User: The target is a (2Fe-2S) ferredoxin domain-containing protein from Bacillales, possibly just one domain of it.

Target sequence: MDLEGRSDHFLMCHGKSCTRKGAEAVTNVIRETLAERDPAKTVHTTKTWCNGQCKHGPIVILYPKGTWYRSLTPILAKQLVLATLQQQPFFNHRFYRYTKGRFQKENDPKEG

Starting nanobody, numbered sequentially along its chain: EVQLVESGGGLVQAGGSLRLSCVASGISFSLFSMAWYRQPPGNERDWVATILDDKTYLADSVKGRFTVSRDNAKNTLYLQMNSLEPEDTATYYCWDELRNIWGQGTLVTVSS

Modelled complex:
């Protein structure tokens, strides 16, 4: 596996709590969407163990940008992949962002 | 008002089968992204199965025993549960992702 052609990397939590909350569905949607929409293979994916945020799972981290997403669902995961392939920011369920050399927590949006 | 109503729960012996239904009422629409979750007594709600468009995903613990399906003409989501074991005892909930709506749940009790 060669990283030089990659622009983005999804780190998808498969710790016990994230798995119980549906991480497998989220991962499958991410990988299937990439298989369909990323023929140049610009985005890499890796399953990881616990990252300390599993109570907010399913967790996906967008590397190297350093953006963390919480409580992902199949639809949100697909939207995240599509936004990433278009080099657009994705704001729904964003939990942390990395800017100016540090992580900053997002304000908690009101969900309807 | 949109509501989801689960039915089909009950008491069943280990090795038996049940079919759960989740009927959406108050609207006429396609059930694009739907899921089944279950909450065992004294535990958190666990993901069981998802249907997204025409694709299905199942938790490892239920693969080979459960099947999820959808009938859009009847606004109904189904969960076919075979080879039931005592560990499947839980309240089963359906979830509509687009609307973030949960049903009230249907209790499944599997006796040995």
């Amino acid at each position: 596996m060669d990283l030089e052609g990659r622009s983005d990397h999804f780190l998808m939590c498969h710790g016990k709590s994230c798995t119980r909350k549906g991480a497998e569905a989220v991962t499958n949607v991410i990988r299937e969407t990439l298989a369909e929409r990323d023929p140049a293979k610009t985005v890499h994916t890796t399953k990881t163990w616990c990252n300390g945020q599993c109570k907010h799972g399913p967790i996906v981290i967008l590397y190297p940008k350093g953006t963390w997403y919480r409580s992902l669902t199949p639809i949100l995961a697909k939207q995240l992949v599509l936004a990433t392939l278009q080099q657009q920011p994705f704001f729904n369920h964003r939990f942390y962002r990395y800017t100016k050399g540090r992580f900053q927590k997002e304000n908690d949006p009101k969900e309807g | 008002e949109v509501q989801l109503v689960e039915s089909g729960g009950g008491l069943v012996q280990a090795g038996g089968s049940l079919r759960l239904s989740c009927v959406a009422s108050g609207i006429s629409f396609s059930l694009f992204s739907m899921a089944w979750y279950r909450q065992p007594p004294g535990n958190e709600r666990d993901w069981v199965a998802t249907i997204l468009d025409d694709k299905t995903y199942l938790a490892d613990s239920v693969k080979g025993r459960f099947t999820v399906s959808r009938d859009n003409a009847k606004n109904t989501l189904y969960l076919q549960m075979n080879s039931l074991e005592p560990e499947d005892t839980a309240t089963y909930y359906c979830w509509d992702e687009l609307r973030n709506i949960w049903g009230q749940g249907t209790l499944v009790t599997v006796s040995s």

Advisor: Every structure and every effect on binding described here is predicted by computation rather than measured.

User: What does F32Y do in the binder's CDR1?

Advisor: Predicted affinity rises, and this variant becomes the baseline. The binder's F32 rests against target I75, and tyrosine keeps that contact while adding a hydroxyl to the ring. No new contact appears, so the source of the gain is unclear.

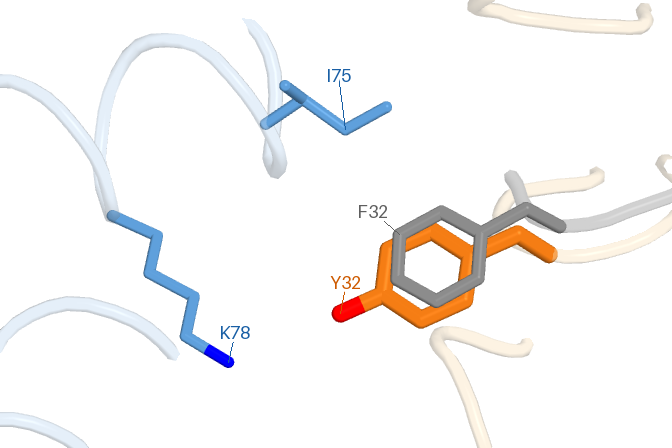
F32Y is shown near target I75 and K78, with the old side chain in gray, the new one in orange and target residues in blue. The close-ups each come from a single predicted structure, whose polar contacts are dashed; the description keeps to bonds found in a majority of the models.

User: What about E97T in CDR3?

Advisor: Computed binding goes down sharply, so E97 stays. The binder's glutamate hydrogen-bonds to target T73 and the backbone of I75, and lies against T73, P74 and I75, where a loop runs into a helix. With threonine, no reliable binding arrangement emerges. Its short, branched, neutral side chain probably cannot replace a carboxylate as a hydrogen-bond acceptor here.

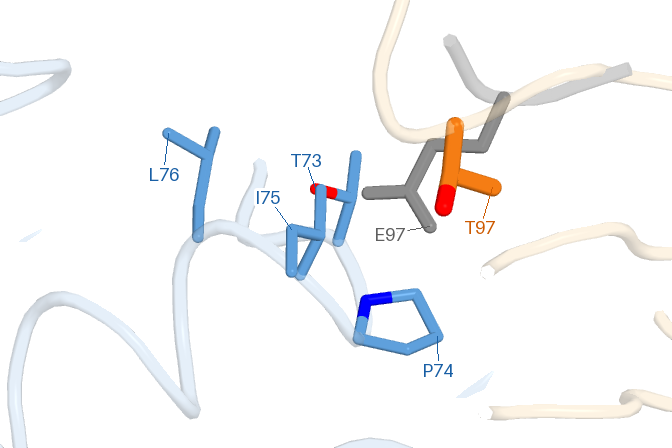
E97T is shown with target T73, P74, I75 and L76.

User: And L98W, next door?

Advisor: Predicted affinity falls a long way, and the baseline keeps L98. Tryptophan touches target I75 just as leucine does, while the binder's E97 loses contact with target P74. The bulky double ring may disturb CDR3, though so small a change in contacts hardly explains the size of the drop.

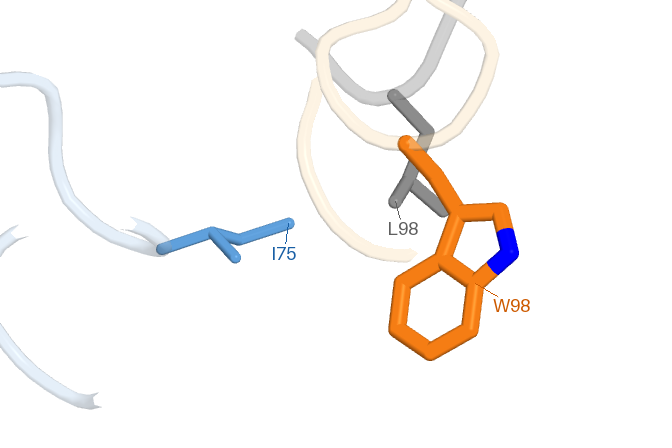
L98W is shown beside target I75.

User: How does Y32F+E97D fare?

Advisor: Computed binding is about level, and the baseline stands. Binder position 32 still meets target I75. The shorter D97 keeps glutamate's hydrogen bonds to target T73 and the I75 backbone, but no longer touches P74. Elsewhere, the binder's Y37 gains a hydrogen bond to the backbone of target K21, and its T50 settles against target A25. Since Y32F undoes an earlier gain, aspartate may be making up the difference.

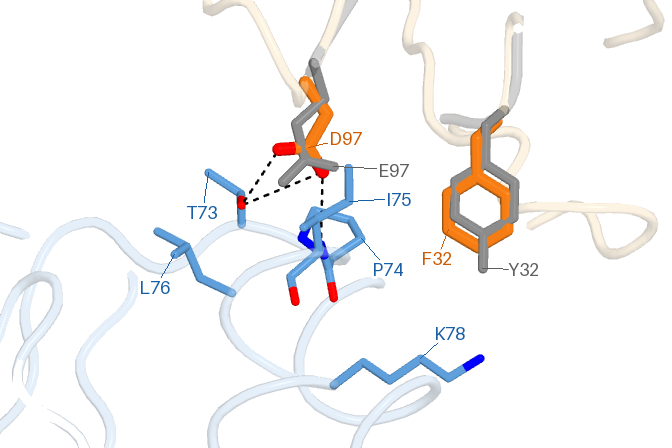
Y32F+E97D is shown with target T73, P74, I75, L76 and K78.

User: What happens with T50Q+Y57W in CDR2?

Advisor: Predicted affinity falls steeply, and neither mutation is kept. In the baseline, the binder's T50 only grazes target A25 and P74. Its Y57 lies along a target helix, covering A25, N28, V29 and E32 and hydrogen-bonding to E32. The variant has no dependable placement on the target. Both replacements are larger and could crowd the helix, but their effects cannot be separated.

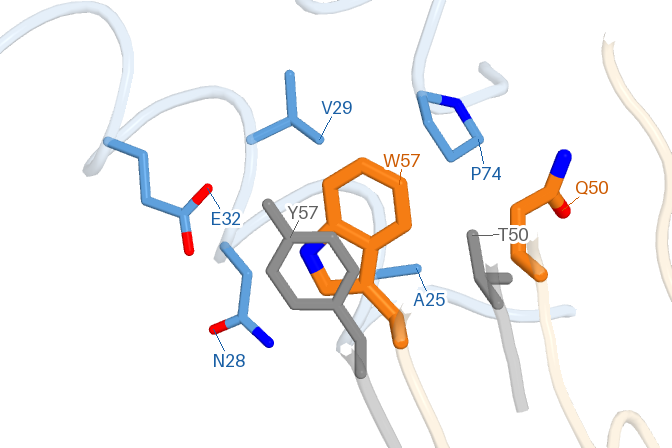
T50Q+Y57W is shown with target A25, N28, V29, E32 and P74.

User: What does S33F do in CDR1?

Advisor: It sends computed binding far down, so serine stays. The binder's small S33 sits against target I75, whereas the phenylalanine variant yields no convincing complex. An aromatic ring might seem a good partner for isoleucine, but there is probably no room for one here.

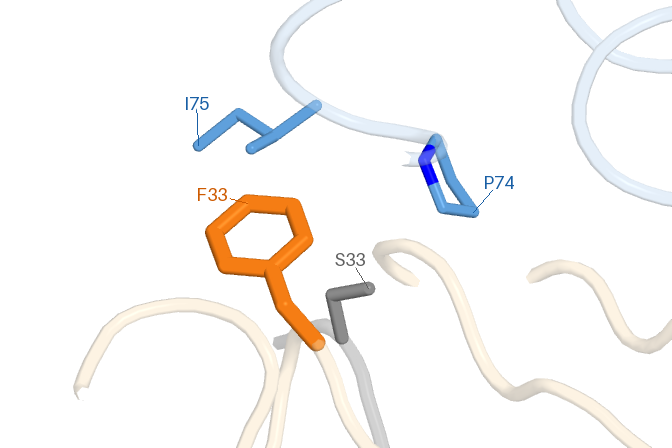
S33F is shown near target P74 and I75.

User: And Y57G+L98Y?

Advisor: There is a large fall in predicted affinity, and the pair is dropped. Glycine removes the binder's ring from the target helix, along with the hydroxyl suited to target E32. Tyrosine at 98 enlarges a side chain that touches target I75. The resulting complex is too uncertain to read. Losing Y57 is a plausible cause, though this variant does not isolate it.

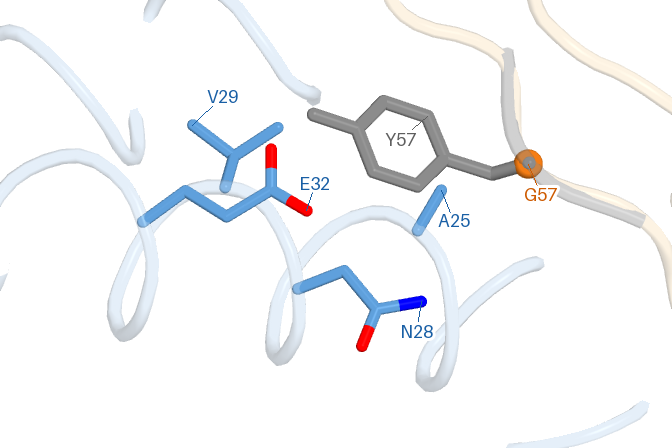
Y57G is shown with target A25, N28, V29 and E32, with the variant laid onto the earlier design's pose.

User: What about Y57R alone?

Advisor: Computed binding goes down heavily, and Y57 remains. Arginine could in principle form a salt bridge with target E32, yet the binder finds no well-defined position. Tyrosine also covers target A25, N28 and V29, and a flexible, charged chain is probably a poor substitute for that flat ring.

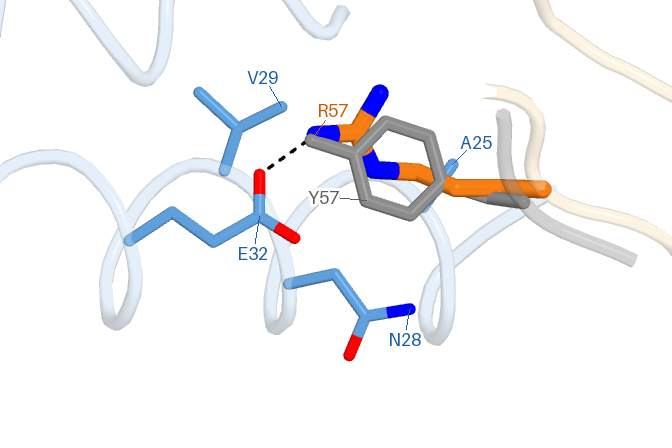
Y57R is shown with target A25, N28, V29 and E32.

User: How does Y57V compare with the baseline?

Advisor: Predicted affinity falls far below it, so valine is set aside. No trustworthy complex is modelled. Valine is hydrophobic, but it is likely too short to span the target helix from A25 to E32, and its side chain cannot hydrogen-bond. The site seems to need tyrosine's combination of ring and polar tip.

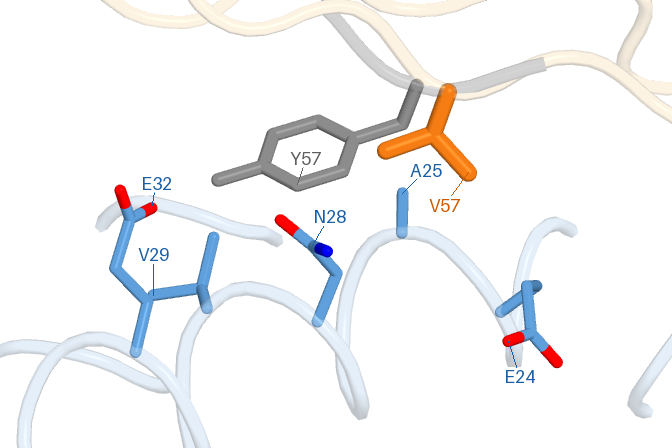
Y57V is shown with target E24, A25, N28, V29 and E32.

User: What comes of F29Y+E97D?

Advisor: Computed binding goes up, and both mutations join Y32 in the new baseline. Binder position 29, in CDR1, has no lasting contact with the target as either residue. D97 holds the hydrogen bonds to target T73 and the I75 backbone and still leans on I75, while giving up glutamate's packing against T73 and P74.

The binder's Y37 again gains a hydrogen bond to the backbone of target K21. Because this appears in both aspartate variants, the shorter side chain may let the binder seat a little differently. F29Y could also act indirectly, so neither mutation can take the credit alone.

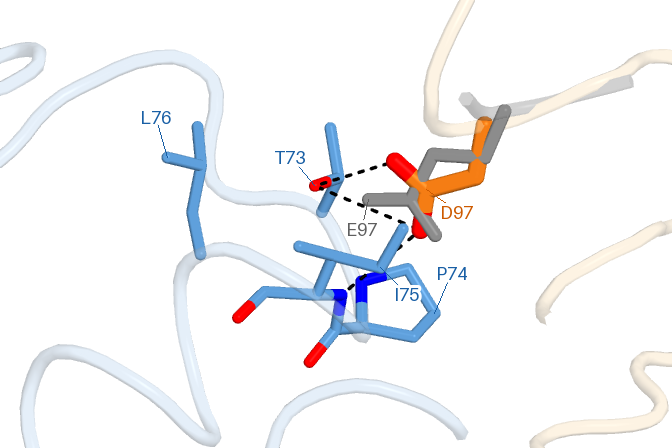
E97D is shown with target T73, P74, I75 and L76.

User: From there, what does T50M+Y57R do?

Advisor: Predicted affinity falls sharply, leaving the baseline as it is. The binder's T50 now rests on target A25, while Y57 contacts target N28, V29 and E32 and hydrogen-bonds to E32. With both replaced, the binder cannot be placed with any certainty. Y57R alone already causes a large drop on the previous baseline, so this says little about methionine at 50.

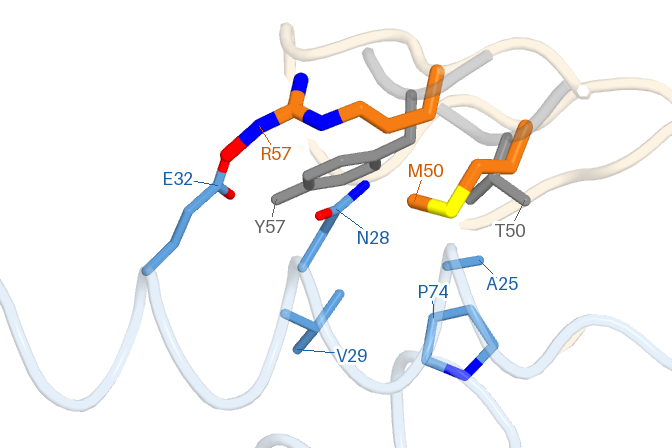
T50M+Y57R is shown with target A25, N28, V29, E32 and P74.

User: And L52F in CDR2?

Advisor: With this mutation predicted affinity rises, and F52 enters the baseline. The binder's leucine touches only target V29. Phenylalanine keeps that contact and also reaches P74, I75 and K78 on another target helix, although the binder's Y57 slips off V29. The broader ring probably fills the space between the helices, where valine, proline, isoleucine and the hydrocarbon stem of lysine offer a nonpolar surface.

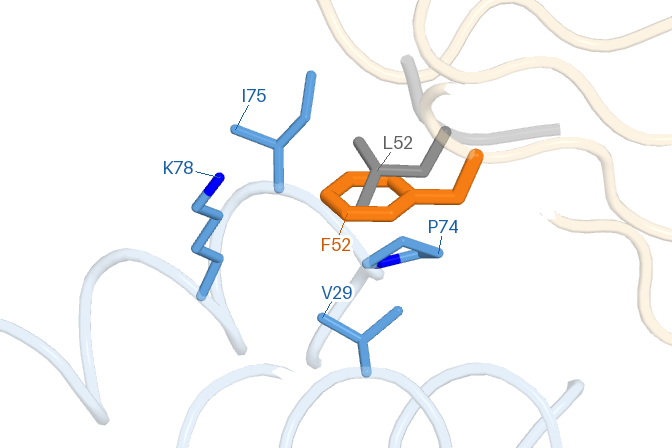
L52F is shown with target V29, P74, I75 and K78.

User: What does S33F do with F52 in place?

Advisor: Computed binding again goes down by a wide margin, and S33 is retained. The binder's serine still abuts target I75, and phenylalanine again leaves the complex unresolved. The same result on two baselines supports the idea of a tight space.

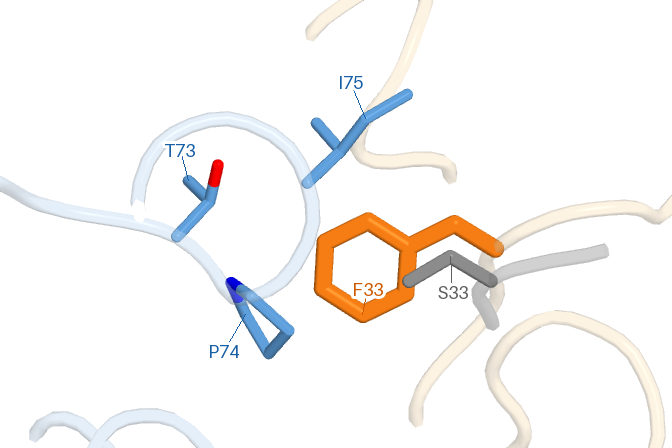
S33F is shown with target T73, P74 and I75.

User: And S33W?

Advisor: The fall in predicted affinity is large here too, so the baseline holds. Serine's close fit against target I75 gives way to no credible arrangement. Tryptophan is bigger than phenylalanine, and it presumably runs into the same shortage of room.

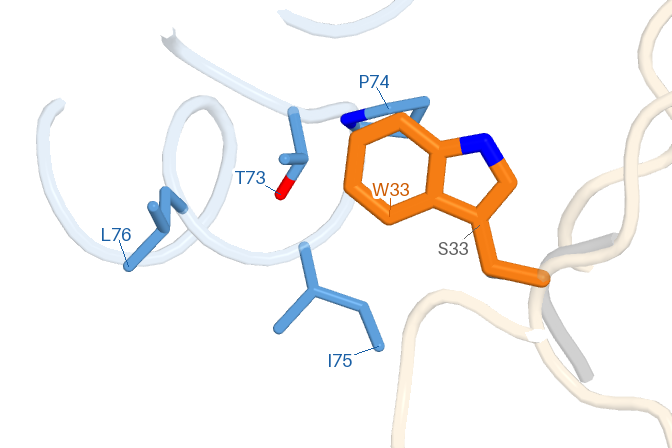
S33W is shown with target T73, P74, I75 and L76, with the variant laid onto the earlier design's pose.

User: What about L58N in CDR2?

Advisor: Computed binding is essentially unchanged, and the mutation is not carried forward. Neither leucine nor asparagine at binder position 58 stays in touch with the target. That probably explains why a swap from nonpolar to polar matters so little, even right beside Y57.

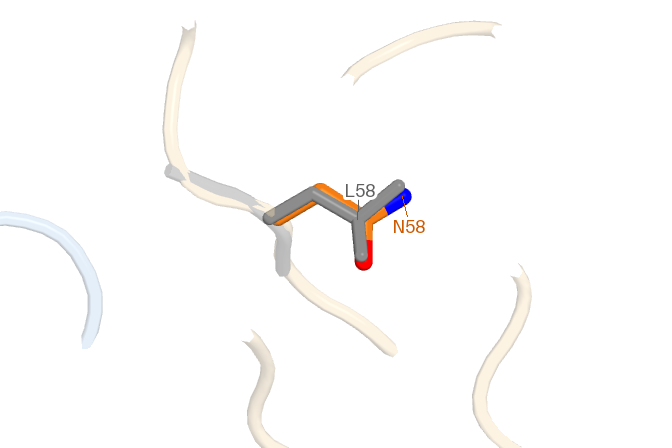
L58N is shown with no target residue close enough to be drawn.

User: How does L98Y do by itself?

Advisor: Predicted affinity holds steady, and the baseline keeps leucine. The binder's tyrosine rests on target I75 as leucine does and adds no contact. Position 98 thus appears to accept a single ring, despite the drop with tryptophan on an earlier baseline. This also points toward Y57G as the trouble in Y57G+L98Y, though the backgrounds differ.

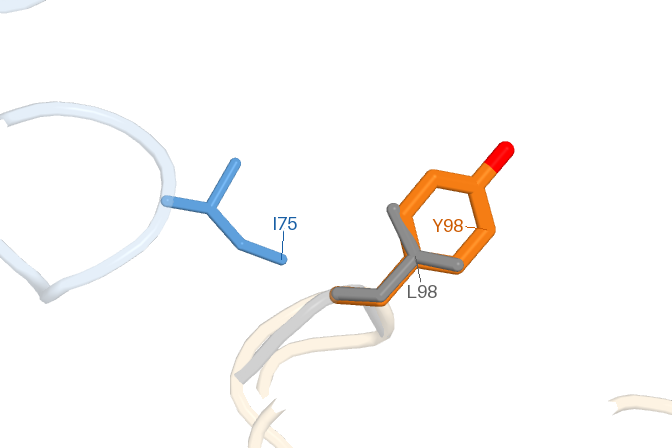
L98Y is shown beside target I75.

User: What is the effect of D97F?

Advisor: Computed binding goes down drastically, and D97 stays. The binder's aspartate hydrogen-bonds to target T73 and the I75 backbone, which a phenyl ring cannot do, and the variant has no settled position on the target. Together with the threonine result, this suggests that the site needs a carboxylate more than extra nonpolar surface.

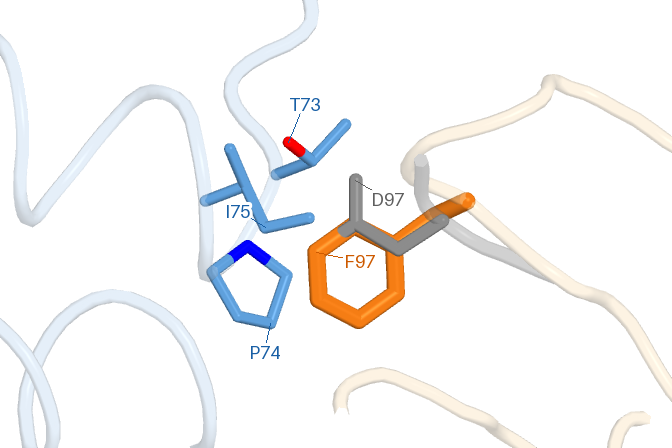
D97F is shown with target T73, P74 and I75, with the variant laid onto the earlier design's pose.

User: Which design comes out best overall?

Advisor: The one carrying F29Y+F32Y+L52F+E97D. Its predicted affinity is far above that of the starting nanobody, and its interface is modelled with confidence. In this complex, the binder's Y32 also hydrogen-bonds to target K78, a possible role for its added hydroxyl.

Its sequence is: EVQLVESGGGLVQAGGSLRLSCVASGISYSLYSMAWYRQPPGNERDWVATIFDDKTYLADSVKGRFTVSRDNAKNTLYLQMNSLEPEDTATYYCWDDLRNIWGQGTLVTVSS

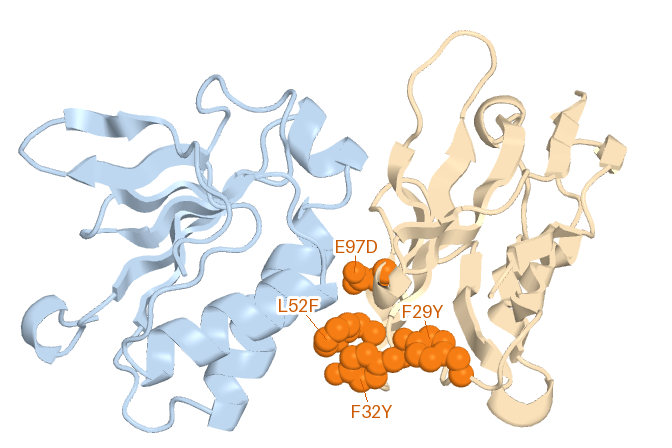
The whole final complex is shown with the target in pale blue, the binder in pale orange and the side chains that differ from the start as orange spheres.

User: So what does this target want from a binder?

Advisor: The predictions favor a binder that grips both the helix bearing target A25 to E32 and the stretch from T73 to K78. On the former, they favor tyrosine at binder position 57, with its ring on the helix and a hydrogen bond to target E32. On the latter, they favor aspartate or glutamate at binder position 97, bonding to target T73 and the I75 backbone. Phenylalanine at 52 bridges the two regions.

Around target I75, the preferred binder residues are tyrosine at 32, a small serine at 33, and leucine or tyrosine at 98. Other binder contacts are modelled but not tested individually. D46 forms a salt bridge with target R20, and W47 pairs backbone to backbone with R20 while covering G22, E24 and A25. Y37 bonds to the target's K21 backbone, T50 rests on its A25, and W95 lies on its T73 and P74.

The predictions argue against replacing the binder's Y57, removing the carboxylate at 97, putting a large ring at 33 or using tryptophan at 98. Added bulk is favored where it reaches more of the target's nonpolar surface, as it does at 52.